The target is the bacterial [ribosomal protein bS18]-alanine N-acetyltransferase: MSERQLRDAEPRDLDQLLEIERAQFPEPWTRSMLLDEIGNHDSRRYRVLELAGEILGYAGVMFVLGDELHLNSIATKPGFEGSGVARALMDDLIFDAENRGVARATLEVAASNERAQRLYYHYGFSPVGVRRRYYSLTGEDALIMWAHWDEPKA

The starting design is a 69-residue minibinder: QSYFAGKSEEEYDAYVDLMEAAVKLILNPGDPEARKAFLEALEAYKKAAGKENDPITKMQEEVEEKYMQ

Predicted complex (target, then binder):
């Protein structure tokens, strides 16, 4: 039996990543934008969860100011929701963030996306604000969430 | 590893209830029911968690300052 594997996203993944993007987000990344994101190892890290060539989900972060990260994207392939994909990706990103000494993280999430919000609560994120009409196509509000982990000394 | 590893299910459930109440208040800051629910959830969480190393301290400060005037 094949095992699910976490690895860095690669250019060969782009068709599958774009398919997931278009299914999960009203304003998906273009191919060029996503390629730039996964290739930017200076300030980004994009990861996929793969099973036998199939991308089950992906997530990516941007590192800011040495001790902060922004969760740019996390998405599960349609049909695999509730099967631990997002948790596996979050565990992986948090482990890397801890090794880098990241002290805090932030994200935006649609106010209606209660499943994602509950995932984020599990990882220590809490709501601290709202950006009204943040999603231009739907007009939906975004919650601003922060996690404040232990701060390492510089 | 879970951020809440080692915490009781009761404490975690109270934490989630508090987070959901905070969301409702942030989205509807003038709603007296949202304010009441947030304060009740906050009290219930603090009873369940005790006191130390509170993961909700910064959220509580932001929400009270910005949304509970």
């Amino acid at each position: 039996m094949s095992e699910r594997q976490l690895r860095d996203a690669e250019p060969r993944d782009l068709d599958q990543l774009l398919e997931i993007e278009r299914a999960q987000f009203p304003e998906p990344w273009t191919r060029s934008m996503l390629l730039d994101e996964i290739g930017n190892h200076d300030s980004r890290r994009y990861r996929v969860l793969e099973l036998a060539g199939e991308i089950l989900g992906y997530a990516g972060v941007m590192f800011v100011l040495g001790d902060e990260l922004h969760l740019n994207s996390i998405a599960t392939k349609p049909g695999f929701e509730g099967s631990g994909v997002a948790r596996a990706l979050m565990d992986d990103l948090i482990f890397d963030a801890e090794n880098r000494g990241v002290a805090r993280a932030t994200l935006e999430v649609a106010a209606s996306n209660e499943r994602a919000q509950r995932l984020y609560y599990h990882y220590g994120f809490s709501p601290v604000g709202v950006r009204r009409r943040y999603y231009s196509l739907t007009g939906e509000d975004a919650l601003i969430m922060w996690a404040h982990w232990d701060e390492p000394k510089a | 590893q879970s951020y809440f590893a080692g915490k009781s299910e009761e404490e975690y459930d109270a934490y989630v209830d508090l987070m959901e109440a905070a969301v409702k208040l942030i989205l509807n800051p003038g709603d007296p029911e949202a304010r009441k629910a947030f304060l009740e959830a906050l009290e219930a969480y603090k009873k369940a968690a005790g006191k130390e190393n509170d993961p909700i301290t910064k959220m509580q400060e932001e929400v009270e300052e910005k949304y509970m005037q």

The site on the target runs from a helix carrying R118, Y121, H122 and Y123, through a loop at G124 and F125, into a strand from S126 to V130. Nearby, L143, W146 and H148 extend the surface. The binder lays helix 1 across this stretch, rests helix 3 against the strands, and reaches target W149 with its N-terminal loop. All structures here are computed rather than measured, as is every judgment that binding strengthens, weakens or holds steady. Each candidate makes one or two replacements in the template, meaning the best binder so far.

The first candidate carries M59→L in helix 3, and predicted affinity falls sharply. Methionine lies against target S126 and V128, whereas leucine touches S126 and P127. Binder I26 also loses its backbone hydrogen bond to target R132. Both side chains are hydrophobic, so shape probably matters: the shorter, branched leucine seems unable to match methionine's reach. The starting design remains the template.

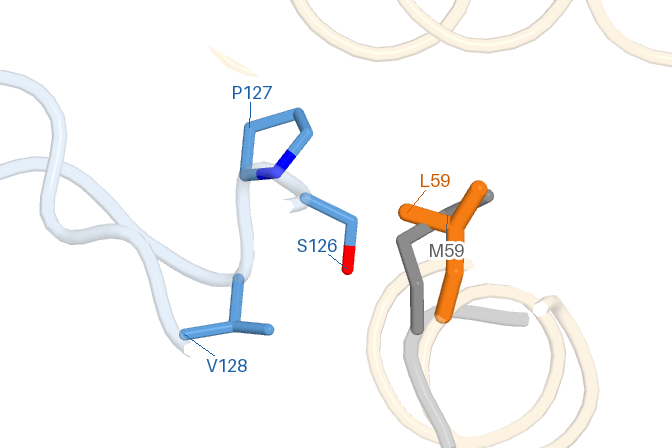
M59→L is shown with the old side chain in gray, the new one in orange, and target S126, P127 and V128 in blue. Each close-up shows one of several predicted models, with close polar atoms joined by dashes; only those that persist from model to model count as bonds in the text.

Pairing Q1→M at the N-terminus with L27→K in helix 1 gives a much poorer predicted binder, which is set aside. In the template, Q1 only grazes target D91, while L27 nestles against target A111 and L143 and bonds to R132 through its backbone. The candidate cannot be placed reliably on the target. Putting a charge on a nonpolar patch is a plausible cause, but the two effects cannot be separated.

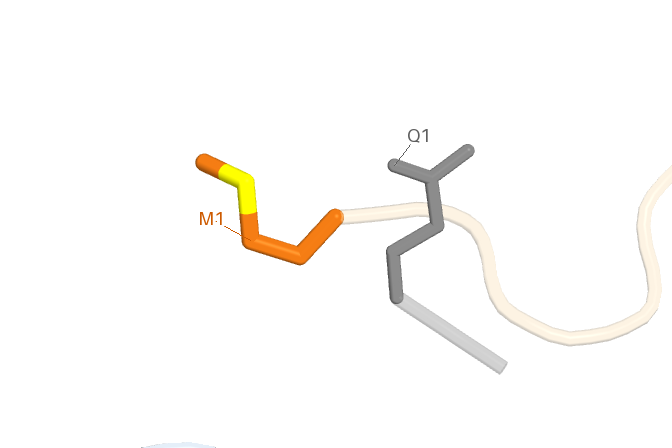
Q1→M is shown with the candidate laid onto the template's pose, with no target residue close enough to draw.

V23→F, also in helix 1, is strongly disfavored by the calculation. Valine fits against target P127 and L143, and with phenylalanine no dependable arrangement of the complex emerges. The ring is probably too large for the space, and valine stays.

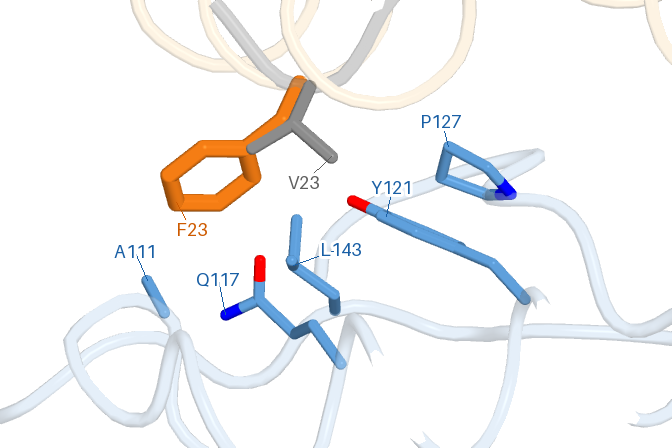
V23→F is laid onto the template's pose among target A111, Q117, Y121, P127 and L143.

With Y67→N in helix 3, the candidate comes out behind in the prediction. Tyrosine covers target G129, while asparagine makes no lasting contact. A glycine leaves its backbone accessible to a flat ring, and a short amide probably cannot provide the same cover. Tyrosine is retained.

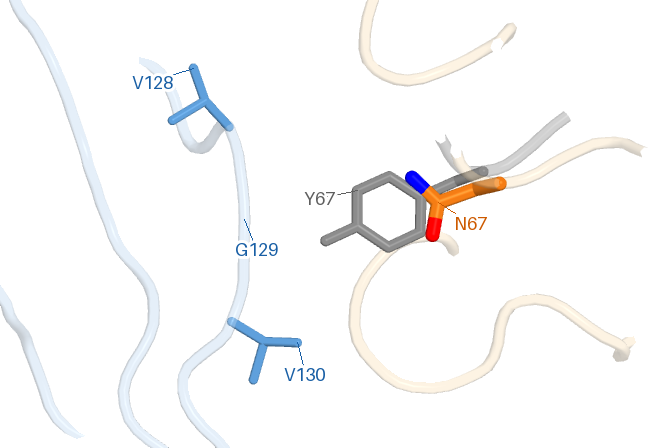
Y67→N is shown beside target V128, G129 and V130.

F4→H, in the N-terminal loop, leaves predicted affinity about level and is not adopted. Either ring merely brushes target Y121 and H122. Binder Y15 loses its hydrogen bond to the backbone of target F125, which suggests that this bond alone is not decisive.

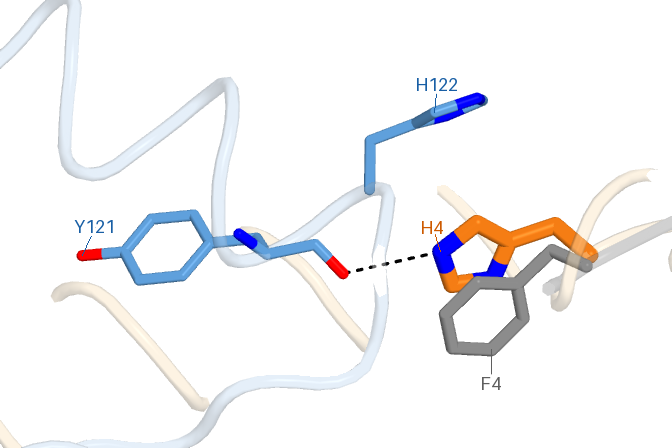
F4→H is shown near target Y121 and H122.

The next candidate combines Q1→S with E62→Q in helix 3, and predicted affinity rises. Serine hydrogen-bonds to target D91, which glutamine hardly reaches. At position 62, the glutamate's contact with target V128 gives way to no consistent contact. The new hydroxyl-to-carboxylate bond may help, as may removing a charge beside a nonpolar residue, but neither is tested alone. This candidate becomes the template.

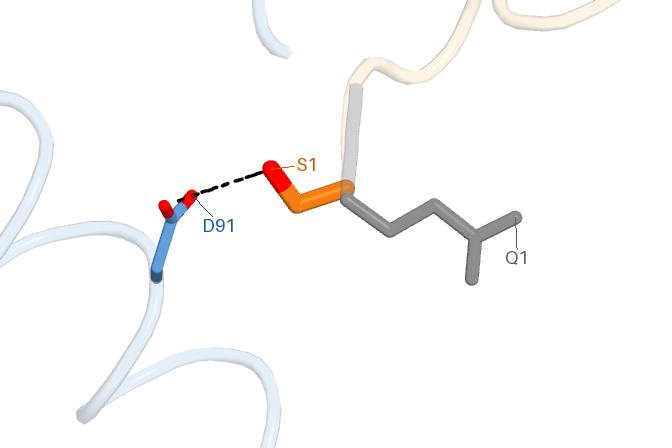
Q1→S is shown with target D91.

E52→K, in the loop before helix 3, comes out roughly even in the prediction. Neither side chain holds a contact with the target, which may explain why reversing the charge matters so little. Helix 3 trades some contacts: K58 and Q62 gain target H148 and V128, while M59, Q60 and V63 lose target H148, P127 and V128, respectively. The template is unchanged.

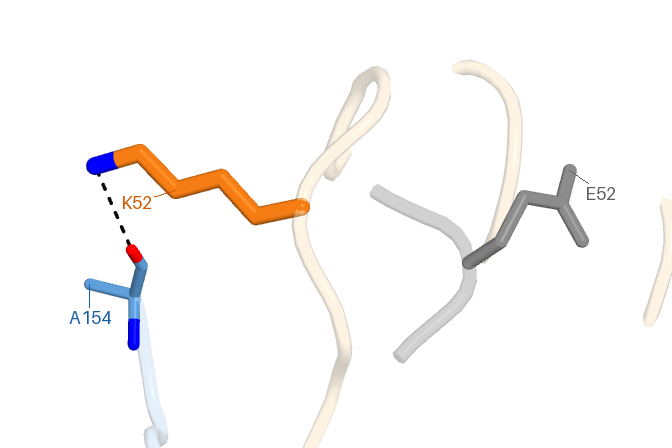
E52→K is shown near target A154, with the old binder laid onto the new pose.

M19→G, in the middle of helix 1, yields a better predicted binder. Methionine spreads over target Y121, S126 and P127. Glycine gives up that packing and makes a backbone hydrogen bond to Y121, while binder Y15 gains contact with target G124 and binder V16 with target Y121. Glycine usually costs a helix some stability, but here removing the side chain seems to let the helix settle closer to the target. G19 joins S1 and Q62 in the template.

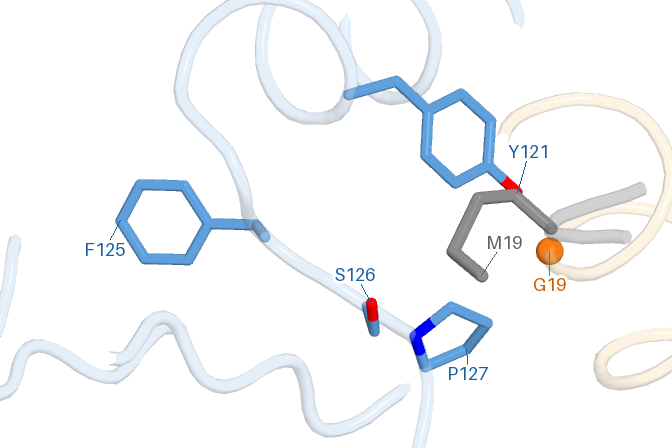
M19→G is shown against target Y121, F125, S126 and P127.

One residue along, E20→K makes little difference to predicted affinity. Although E20 forms a salt bridge with target R118 in the starting design, its contact in this template is a backbone hydrogen bond to target Y121. Lysine only skims Y121, and binder L27 slips off target A111. With no salt bridge to break in this model, the reversal may have little to cost. Glutamate stays.

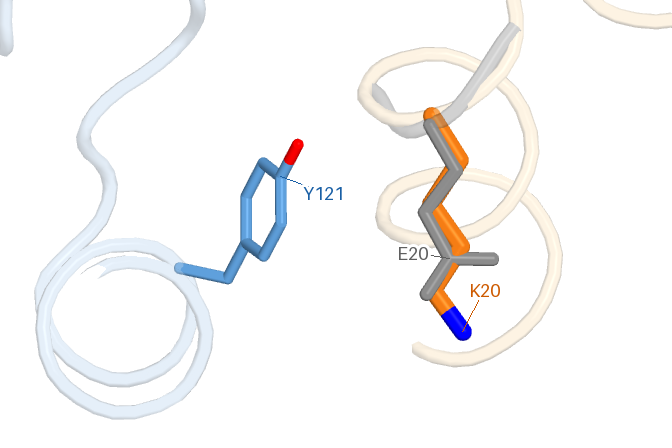
E20→K is shown beside target Y121.

After N53→Y, in the loop before helix 3, predicted affinity falls steeply. Asparagine has no regular partner, whereas tyrosine leans on target E151 and P152. Meanwhile binder Y15 and G19 both lose their hydrogen bonds to target Y121, and binder L27 loses target A111. A new contact at the rim appears to draw helix 1 out of position, and the candidate is dropped.

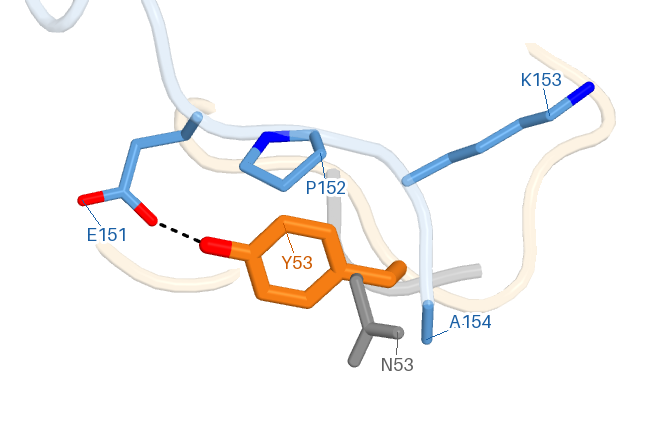
N53→Y is shown with target E151, P152, K153 and A154.

Y15→N in helix 1, together with P55→E in helix 3, comes out far behind in the prediction. Asparagine keeps the hydrogen bond to the backbone of target Y121, but lacks tyrosine's bond to F125 and its packing against Y121 and G124. Position 55 touches target H148 either way. The binder's N-terminal loop also shifts, with Y3 leaving target Y123 and G124 for E151 and F4 meeting target I94 and Y123. Losing the ring could explain the result, though so could losing the rigid proline. Neither replacement is kept.

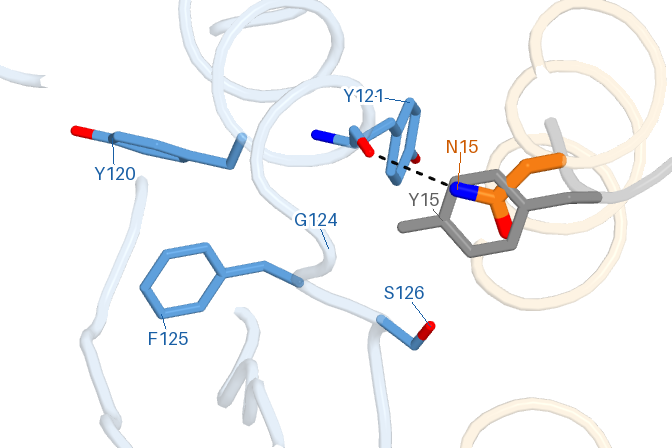
Y15→N is shown among target Y120, Y121, G124, F125 and S126.

A candidate with F4→T and G19→V is heavily disfavored by the calculation and is discarded. The template's F4 touches the target only lightly, while G19 bonds to target Y121. No trustworthy placement is found for the candidate. Valine branches right beside the backbone and may obstruct close approach in a way that the larger but flexible methionine does not. That is an inference, and F4→T may share the responsibility.

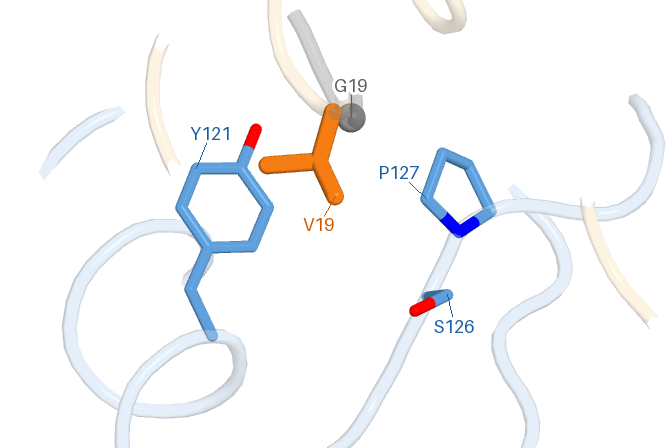
G19→V is shown with target Y121, S126 and P127.

Y15→H is next combined with Q62→E, and the pair comes out ahead in the prediction. Histidine preserves tyrosine's hydrogen bonds to the backbone of target Y121 and F125 and its packing against Y121 and G124, and adds a bond to S126. Position 62, back to its starting glutamate, has no stable contact before or after. Binder S1, S2 and Y3 all engage target E98, although Y3 leaves target Y123 and G124 and binder I26 loses its bond to target R132. The contacts suggest that a compact polar ring suits this loop of the target, but histidine's share is not isolated. Both replacements enter the template.

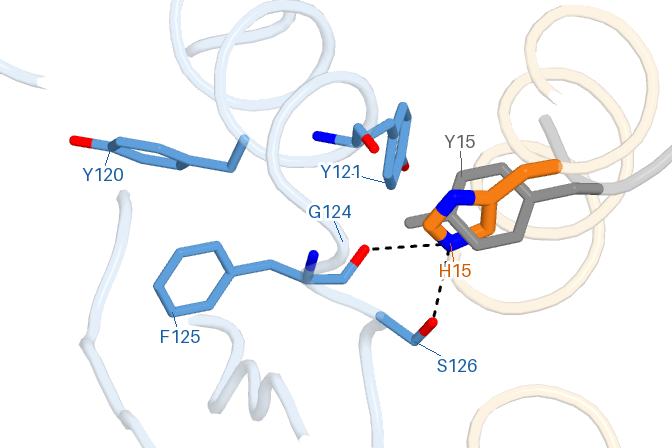
Y15→H is shown among target Y120, Y121, G124, F125 and S126.

Y3→V with H15→F makes a far poorer predicted binder. Y3 lies against target E98, A103 and W149 and bonds to the backbone of V102, whereas valine touches only Y123 and W149. Phenylalanine at 15 still packs along the target from Y121 to S126, but its ring has no polar atoms and all of histidine's hydrogen bonds disappear. Binder S1 also loses target E98, and binder F4 loses target I94 and W149. Either replacement could be costly, since each removes hydrogen bonding, and the template stands.

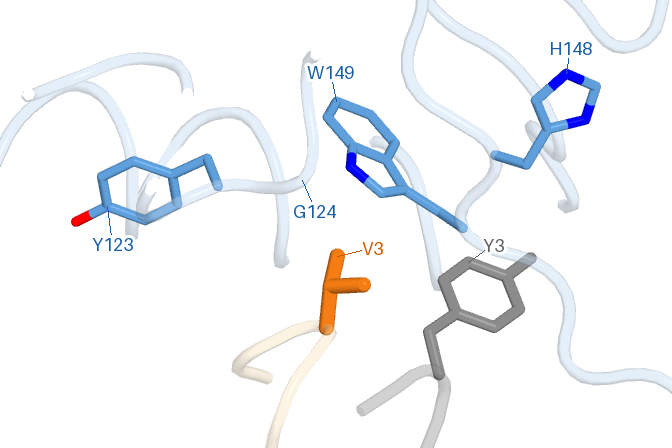
Y3→V is shown near target Y123, G124, H148 and W149, with the old binder laid onto the new pose.

With A22→V in helix 1, predicted affinity falls. Both residues touch target P127, so the contacts do not explain the difference. Crowding or valine's weaker preference for helices may contribute. Alanine is kept.

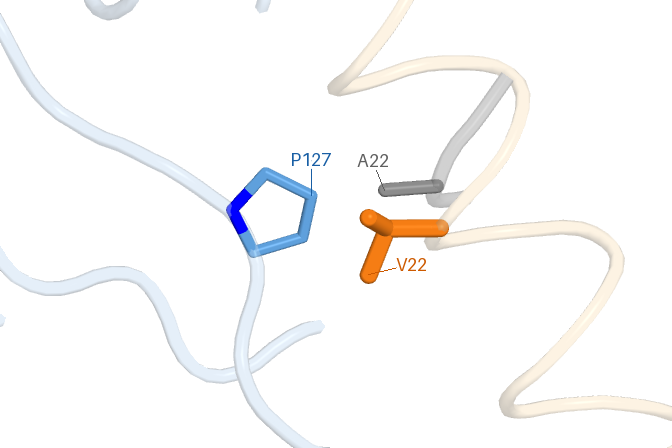
A22→V is shown against target P127.

I56→W, in helix 3, puts the candidate far behind in the prediction, and it is not carried forward. Isoleucine scarcely meets target G124 and S126. Tryptophan presses against G124, and binder H15 loses its bond to the backbone of target F125. Since the equivalent bond is lost without penalty in F4→H, a broader disturbance by the bulky ring seems the likelier cause.

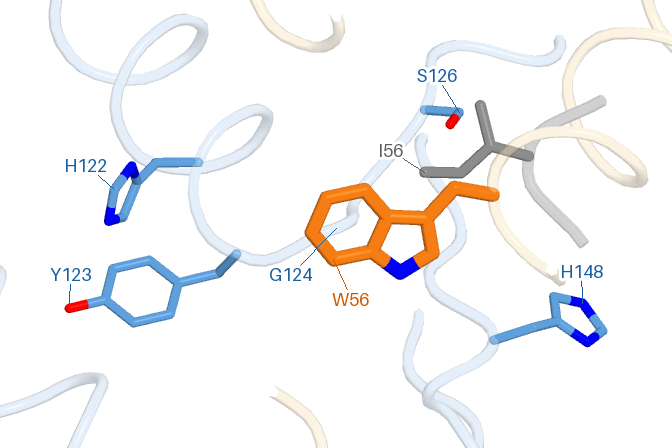
I56→W is shown with target H122, Y123, G124, S126 and H148.

The best design overall is the template produced by Y15→H and Q62→E: SSYFAGKSEEEYDAHVDLGEAAVKLILNPGDPEARKAFLEALEAYKKAAGKENDPITKMQEEVEEKYMQ

It differs from the start by Q1→S, Y15→H and M19→G. It is a far better predicted binder than the starting design, and its interface is modelled with confidence.

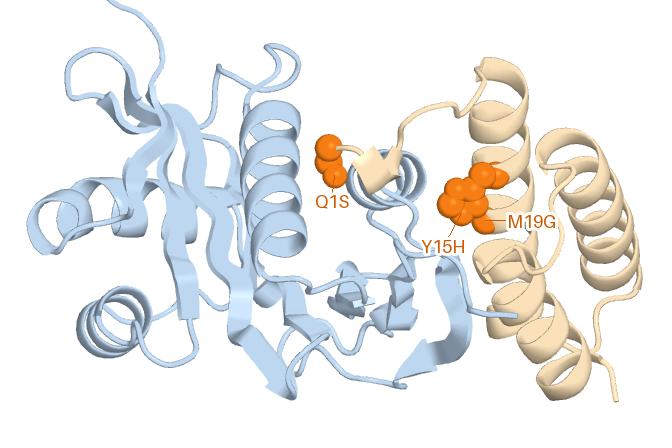
The final complex is shown with the target in pale blue, the binder in pale orange, and the side chains that differ from the start as orange spheres.

The predictions favor a binder whose helix 1 sits close against the target from Y121 to V130. On that helix they prefer a ring capable of hydrogen bonding at 15, glycine at 19, alanine at 22, and a modest hydrophobic side chain at 23, facing target P127 and L143. Binder I26 continues the packing along the strand. Binder E20 pairs with target R118 in the final model, though lysine is tolerated there in an earlier template.

On the flanks, the favored design uses serines at 1 and 2 to bond to target E98, and aromatic rings at 3 and 4 to pack around target W149, although the gains there come from paired replacements. In helix 3, the calculation prefers flexible methionine at 59, against target V128, W146 and H148, and tyrosine over asparagine at 67. Binder Q60 bonds to the backbone of target P127.

The predictions argue against extra bulk at 22, 23, 53 and 56. Less certainly, they also disfavor valine at 19, lysine at 27, and giving up either the ring or the polar atoms at 15. Against this target, they reward a close fit at the center more than added contact at the rim.